The target was a Mut/NUDIX family protein.

Target sequence: MTVPIFGDKIDDQHYTARYGVYAVIPNSAKTEIILVQAPNGAWFLPGGEIETGESQLQALERELVEELGFSANIGYYYGQADEYFYSRHRDTYYYNPAYLYEVTSFQAISKPLEDFNHLAWFPIGDAIAVLKRGSHRWGVEEWQKKHH

Starting binder sequence: SDKELLREMAAEIIAAIEGMRDRAAKKFVMEFYRENRDLLERAGIETVRELYEAIRDVWLELTGLTPEFDFIFDWH

The predicted pose of the binder on its target:
């Protein structure tokens, strides 16, 4: 089993590692998933950077409360997909492993703590079409295979 | 002017968050919004998302980059 790779890795370039954890969160009918729109207009799976001292699950649980206000039951682990990208703001090349999980159920326990994103439910095909990161699309496609 | 002050605040935030990890940068901007709400409201900023949008607009202006460029908010 090989880790899928997204983005354009530049040979002999130093990359700073940034480890991310993300969730595919379907509605009860399994026809739509919730996505997060950053203020730059791009759409992502809910999730984000794993902080020092956090496990993947701790980070994911934290991000889901912060971005969505969700308490979630985290289920199946789809695996790792790698993203390579450049941040002009930070003048940094990032190697960004993404760890992709399924959320099997959730409950809204609060408003999102981070109120700078837009949230929307997308039919699966529309979600795949709009997701900014290839690694995130890969997670949705793995969910589709499991639930197809 | 209120417009010029907003641009100066945005430029200061951009510089401050450059070296921060994601969660620290998010927290900095949210705290800036909370601490400066009266001034920001006078400048036409009524939500924290509007502040982020103003920051992005200033950053794009300073760099000459296009709006589909997502590098300032690469927190996902």
């Amino acid at each position: 089993m090989t880790v899928p790779i997204f983005g354009d890795k530049i040979d002999d370039q130093h990359y700073t590692a940034r480890y991310g954890v993300y969730a595919v969160i379907p509605n009860s009918a399994k026809t739509e998933i919730i996505l997060v729109q950053a203020p730059n207009g791009a759409w992502f799976l809910p999730g984000g950077e794993i902080e020092t001292g956090e496990s993947q699950l701790q980070a994911l649980e934290r991000e889901l409360v912060e971005e969505l206000g969700f308490s979630a039951n985290i289920g199946y682990y789809y695996g790792q997909a790698d993203e390579y990208f450049y941040s002009r703001h930070r003048d940094t090349y990032y190697y960004n492993p993404a760890y992709l999980y399924e959320v099997t159920s959730f409950q809204a326990i609060s408003k999102p703590l981070e109120d700078f994103n837009h949230l929307a439910w997308f039919p699966i095909g529309d979600a795949i079409a709009v997701l900014k990161r290839g690694s995130h699309r890969w997670g949705v496609e793995e969910w589709q295979k499991k639930h197809h | 002017s209120d417009k010029e002050l907003l641009r100066e605040m945005a430029a200061e935030i951009i510089a401050a968050i450059e070296g921060m990890r994601d969660r620290a940068a998010k927290k900095f901007v949210m705290e800036f919004y909370r601490e400066n709400r009266d001034l920001l409201e006078r400048a036409g900023i009524e939500t924290v998302r509007e502040l982020y949008e103003a920051i992005r607009d200033v950053w794009l202006e300073l760099t000459g980059l296009t709006p589909e460029f997502d590098f300032i908010f690469d927190w996902h």

All structures and binding effects described here were predicted by computation, and none is an experimental observation.

The first variant carried K26->I, in the binder's second helix, where the lysine formed a salt bridge with target E114 and lay against F116. The predicted effect on binding was unfavorable, and the starting sequence remained the working design. The variant had no reliable bound pose, but losing the charge pair was a plausible cause.

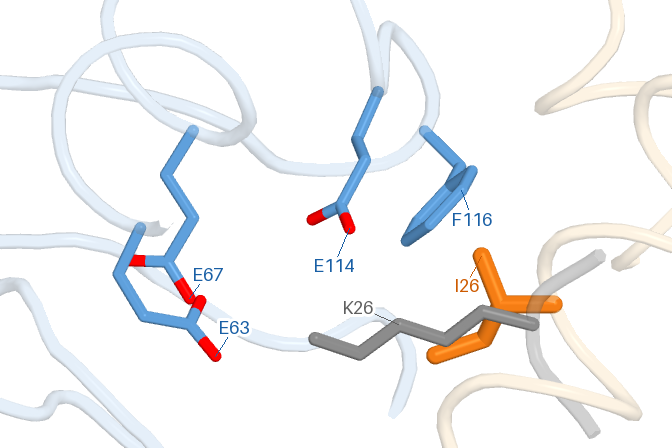
K26->I, with the old side chain in gray, the new one in orange, and target residues, including E114 and F116, in blue. These views use one predicted model apiece and draw its polar contacts as dashes; some don't hold up in repeat predictions, and the text doesn't count them.

One turn along, M30->I replaced a methionine that also rested on target F116. For binding to the target, the mutation was predicted to be harmful. No dependable complex emerged; a β-branched side chain may have suited this helical site less well than flexible methionine.

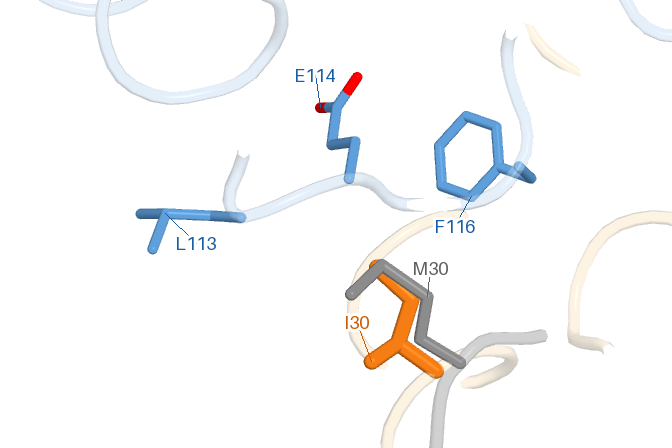
M30->I beside target L113, E114 and F116.

H76->F altered the binder's last residue, which packed against target F44 and hydrogen-bonded to E67 and, through the backbone, to R133. Modelled binding worsened. The new ring's placement was uncertain, but phenylalanine has no polar side-chain atom to offer E67, which probably mattered.

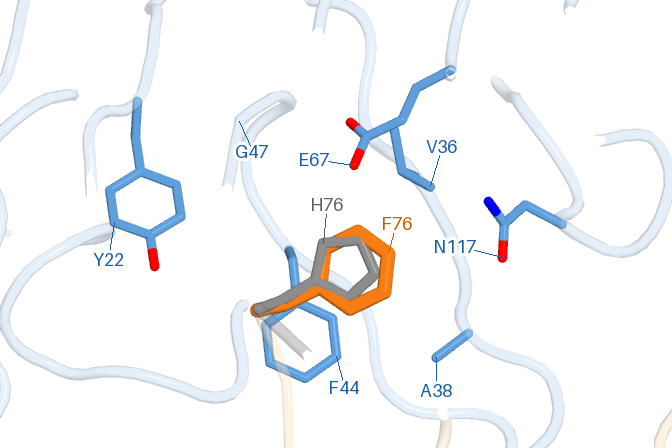
H76->F among target Y22, F44 and E67.

In the third helix, R49->L removed an arginine that hydrogen-bonded to target Q37, H118 and the backbone of Q37 and F116, while leaning on F116 and H118. Predicted affinity fell. The variant could not be placed with confidence, and leucine's inability to donate those bonds was the likely cost.

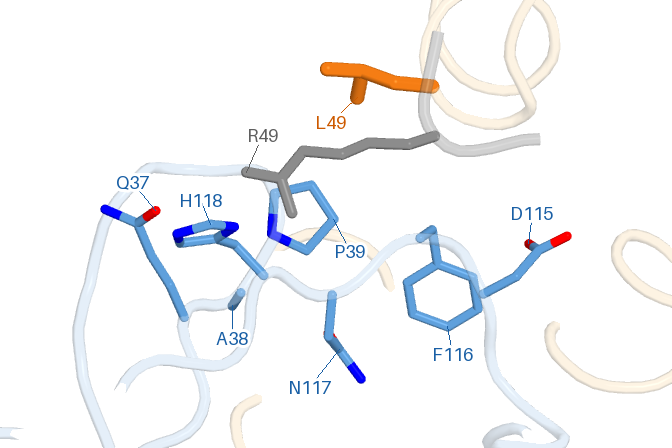
R49->L near target Q37, F116 and H118.

D22->R reversed the charge of a second-helix aspartate that paired with target R18 and R90, despite lying near target E49. The computed effect was unfavorable for binding. No trustworthy pose resulted, but repulsion from the target arginines presumably outweighed any attraction to the glutamate.

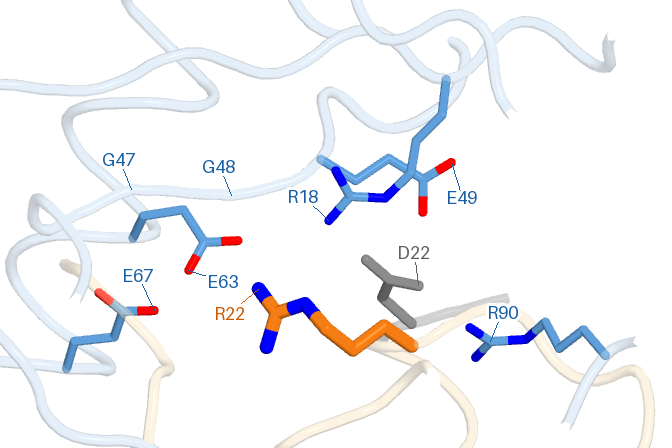
D22->R laid onto the working design's pose, with target R18, E49 and R90.

In the binder's C-terminal loop, D70->Y replaced an aspartate that only grazed target K132. The mutation was predicted to harm binding. It yielded no clear bound arrangement, and so faint an original contact did not explain the loss.

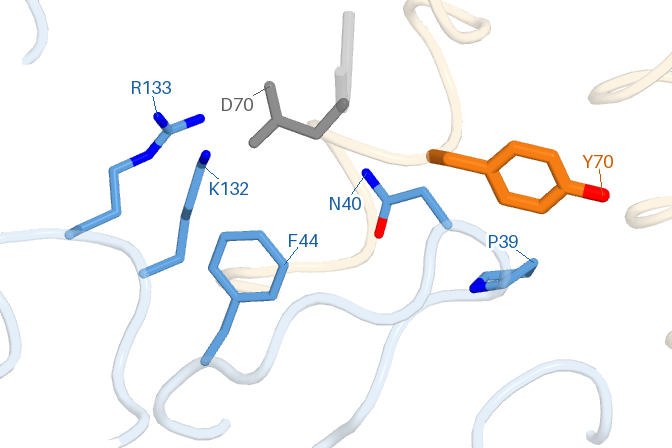
D70->Y laid onto the working design's pose, near target N40, K132 and R133.

Y52->F took the hydroxyl from a third-helix ring that lay against target P39 and F116. Predicted binding improved, and the mutation entered the working design. Phenylalanine kept both partners, suggesting that this nonpolar patch suited a ring with no polar group to strip of water.

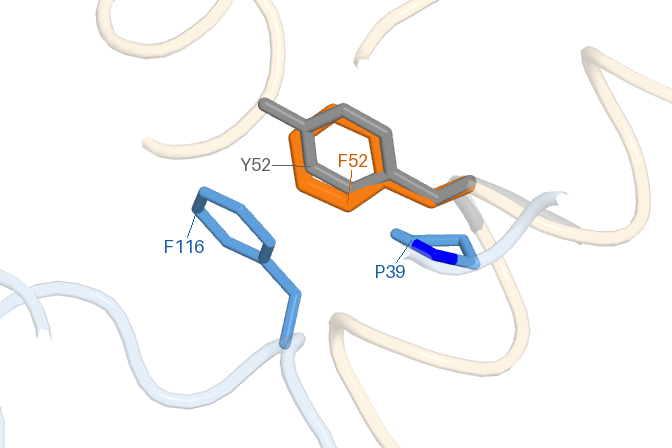
Y52->F against target P39 and F116.

E68->Q neutralized a binder loop residue that had no lasting contact with the target. Computed affinity fell sharply, and the glutamate was retained. The variant had no reliable pose, and direct contacts offered no explanation.

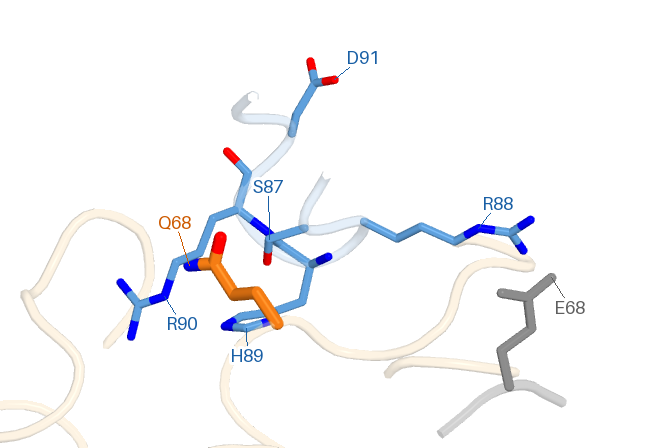
E68->Q laid onto the working design's pose, with target R88, H89 and R90.

V48->I slightly enlarged a third-helix side chain that touched target D115 and F116. The predicted effect was strongly favorable for binding, and I48 joined F52 in the working design. Isoleucine met the same partners, perhaps filling the space more snugly. Elsewhere, binder I14 and I72 gained backbone hydrogen bonds to target H89 and N40, respectively, and binder E18 settled against H89, so better seating of the whole binder may have contributed.

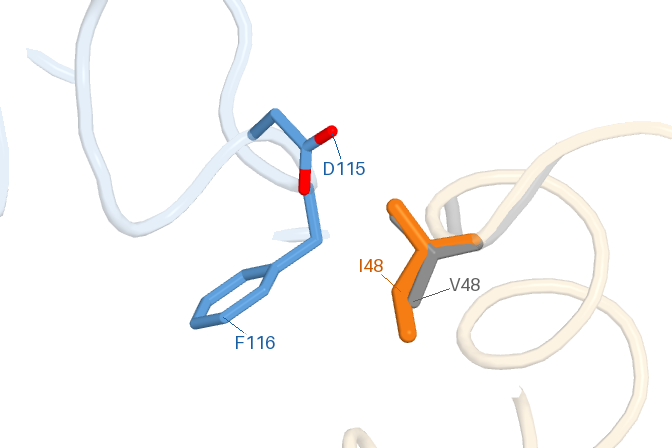
V48->I against target D115 and F116.

R49->E put an acid in place of the binder arginine, which still hydrogen-bonded to target Q37 and the backbone of Q37 and F116. For modelled binding, this was very harmful, and arginine stayed. No convincing complex was obtained. Like leucine, glutamate could not donate hydrogen bonds to backbone carbonyls, and its charge may also have been repelled by nearby target D115.

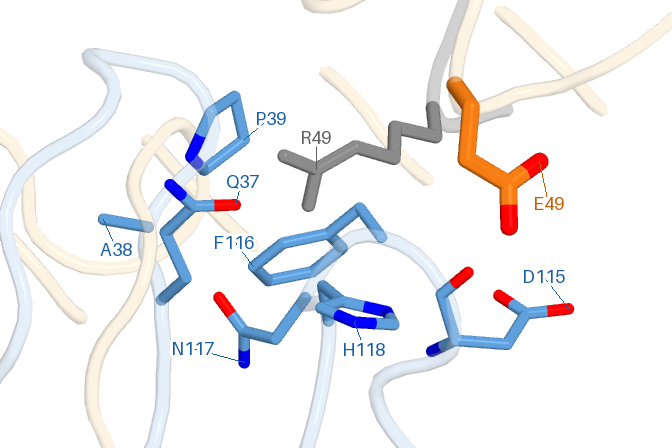
R49->E laid onto the working design's pose, near target Q37, D115 and F116.

In the C-terminal loop, F71->D exchanged a ring resting on target K132 for a small acid. Binding improved in the prediction, and the mutation was carried forward. The aspartate lay against target S87 and R88 and hydrogen-bonded to the backbone of R88 and H89, probably anchoring one loop to the other. Binder D74 also gained contacts with target N40 and K132, while binder R56 shifted its hydrogen bond from the backbone of target P39 to that of N40.

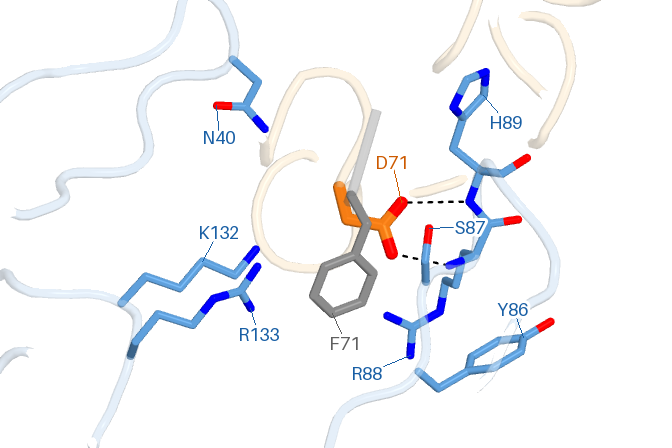
F71->D with target S87, R88, H89 and K132.

W75->E replaced a loop tryptophan that touched target F116 and made a backbone hydrogen bond to target R18. Predicted affinity fell steeply, and the variant was set aside. Glutamate kept the backbone bond and added a salt bridge to target R90, but the F116 contact disappeared, as did those of binder I14 and I17 with target H89 and of binder M20 with R90. A new charge pair apparently could not replace the large ring's packing.

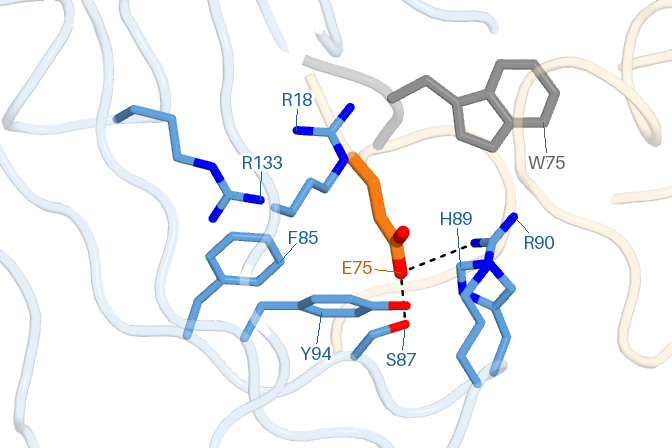
W75->E near target R18, H89 and R90.

D71->H changed the binder aspartate that held the target's S87 to H89 segment. The expected effect on binding was unfavorable, so D71 remained. Histidine instead touched target N40 and hydrogen-bonded to K132, and binder D74 no longer packed against that lysine. Like the earlier phenylalanine, it lacked aspartate's bonds to the target backbone, a likely reason both rings fared worse.

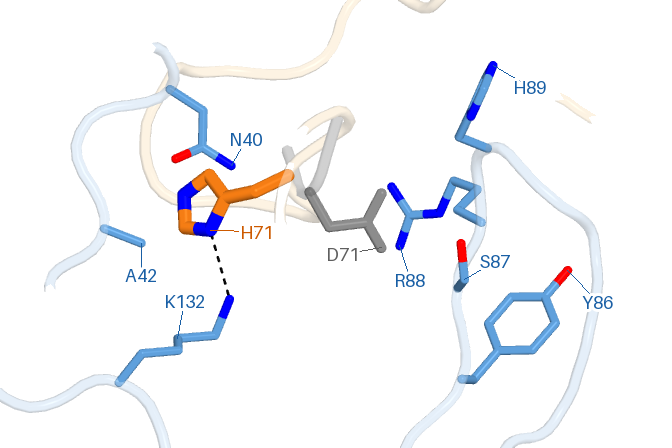
D71->H with target N40, R88, H89 and K132.

Next door, I72->L altered a residue that lay on target H89 and made a backbone hydrogen bond to N40. For predicted binding, the mutation was inconsequential, and isoleucine was kept. Leucine preserved the H89 contact without the hydrogen bond, suggesting that the packing mattered more.

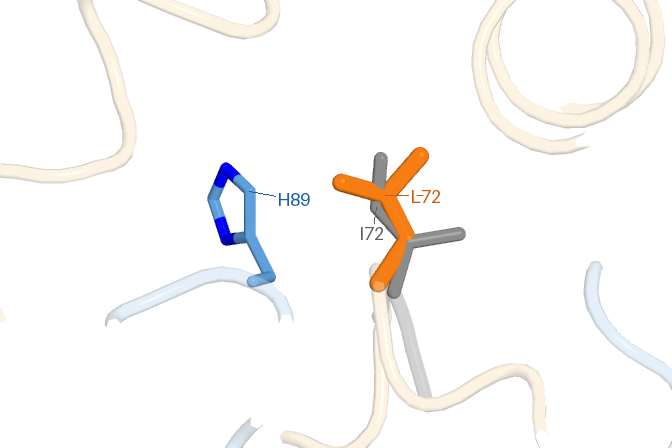
I72->L beside target H89.

In the first helix, I14->L replaced a residue linked to target H89 by a backbone hydrogen bond. Modelled binding held, and the working design was unchanged. Leucine only brushed H89, and binder I17 lost its contact there, so these first-helix interactions seemed to contribute little.

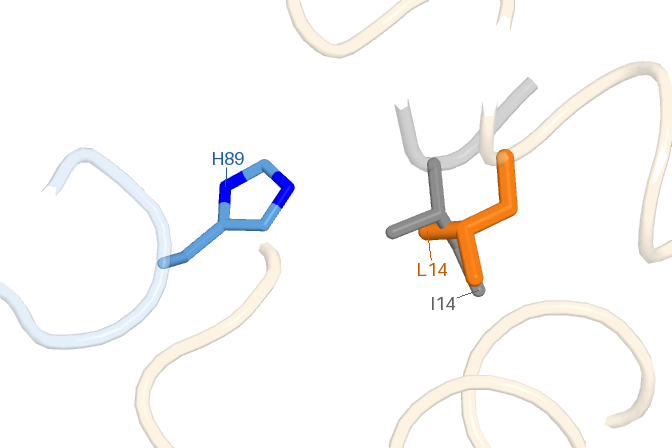
I14->L beside target H89.

R23->Y modified a second-helix arginine that formed a salt bridge with target E66 and lay against E51 and the like-charged R62. Computed affinity fell, and the mutation was dropped. Tyrosine retained only the E51 contact. Losing the salt bridge probably cost more than was gained by easing repulsion from R62.

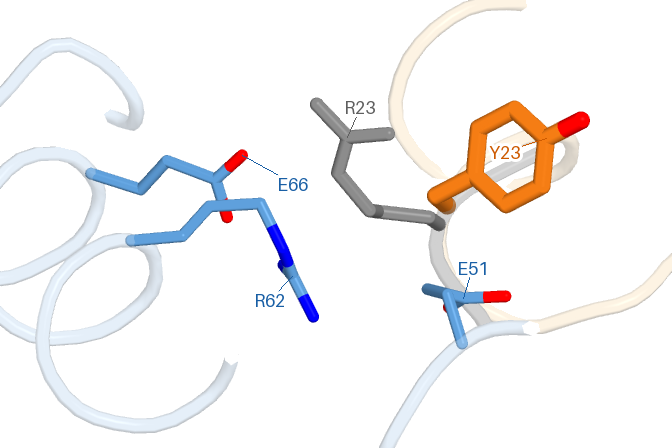
R23->Y among target E51, R62 and E66.

D74->W replaced a loop aspartate that hydrogen-bonded to target N40, touched F44 and formed a salt bridge with K132. The predicted effect was strongly unfavorable, and aspartate stayed. Tryptophan still contacted those residues and reached target A42, but the salt bridge was gone. Contacts also shifted elsewhere, with binder R56 losing its bond to the N40 backbone, so both lost charge and added bulk may have been responsible.

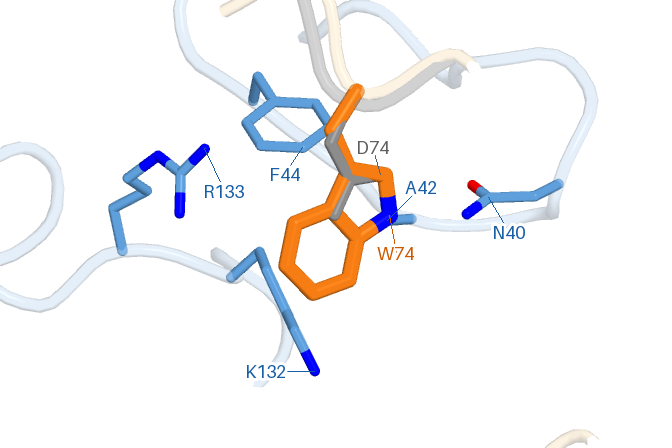
D74->W with target N40, A42, F44 and K132.

I72->H put a polar ring where the binder's isoleucine met target H89 and made its backbone bond to N40. For binding, this was predicted to be very harmful, and it was not adopted. Histidine kept both contacts and binder D71 gained a hydrogen bond to target S87, but binder W59 parted from target R88, and binder I14 and I17 from H89. Since leucine had been tolerated, an aliphatic side chain here probably supported the surrounding packing.

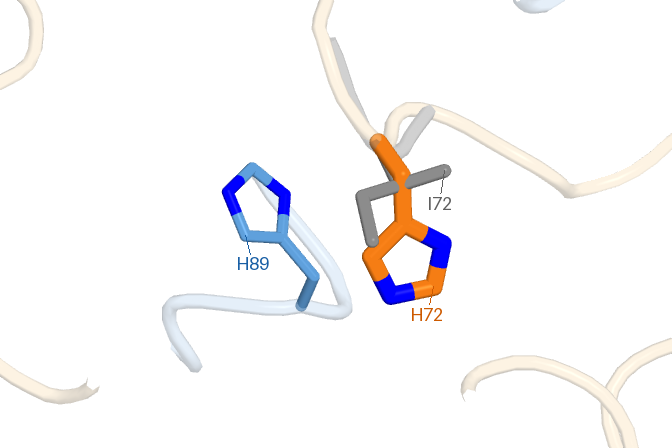
I72->H beside target H89.

The best design overall combined V48->I, Y52->F and F71->D. It was predicted to bind far better than the start, and its interface was modelled with confidence.

Final binder sequence: SDKELLREMAAEIIAAIEGMRDRAAKKFVMEFYRENRDLLERAGIETIRELFEAIRDVWLELTGLTPEFDDIFDWH

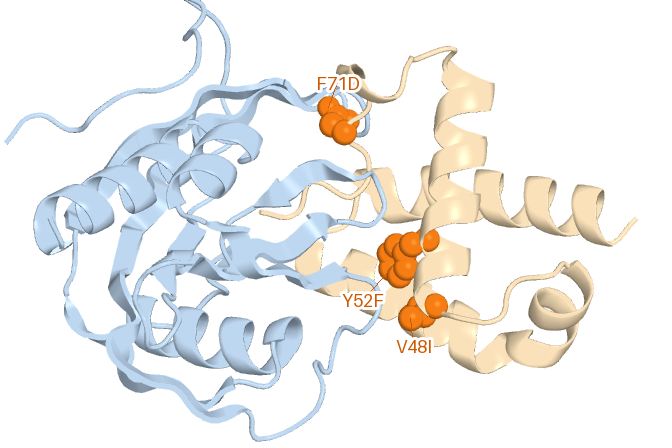
The final complex, with the target in pale blue, the binder in pale orange, and the side chains from V48->I, Y52->F and F71->D as orange spheres.

The predictions favored a binder that covered target F116 and P39 with well-fitted nonpolar side chains: methionine at position 30, isoleucine at 48, phenylalanine at 52 and tryptophan at 75. Against target H89, binder position 72 did best with isoleucine or leucine, and position 14 accepted either. Exposed target backbone called for polar partners, namely binder R49 at target Q37 and F116, and binder D71 at target R88 and H89.

Around these sites, the predictions favored complementary charges and hydrogen bonds: binder D22 with target R18 and R90, binder R23 with target E66, binder K26 with target E67 and E114, binder D74 with target K132, and binder H76 with target E67. They disfavored reversing the charge at binder positions 22 and 49, trading polar anchors for hydrophobic bulk, and placing histidine at 72 or glutamate at 75. They also favored keeping binder E68 and D70, although neither made much contact with the target.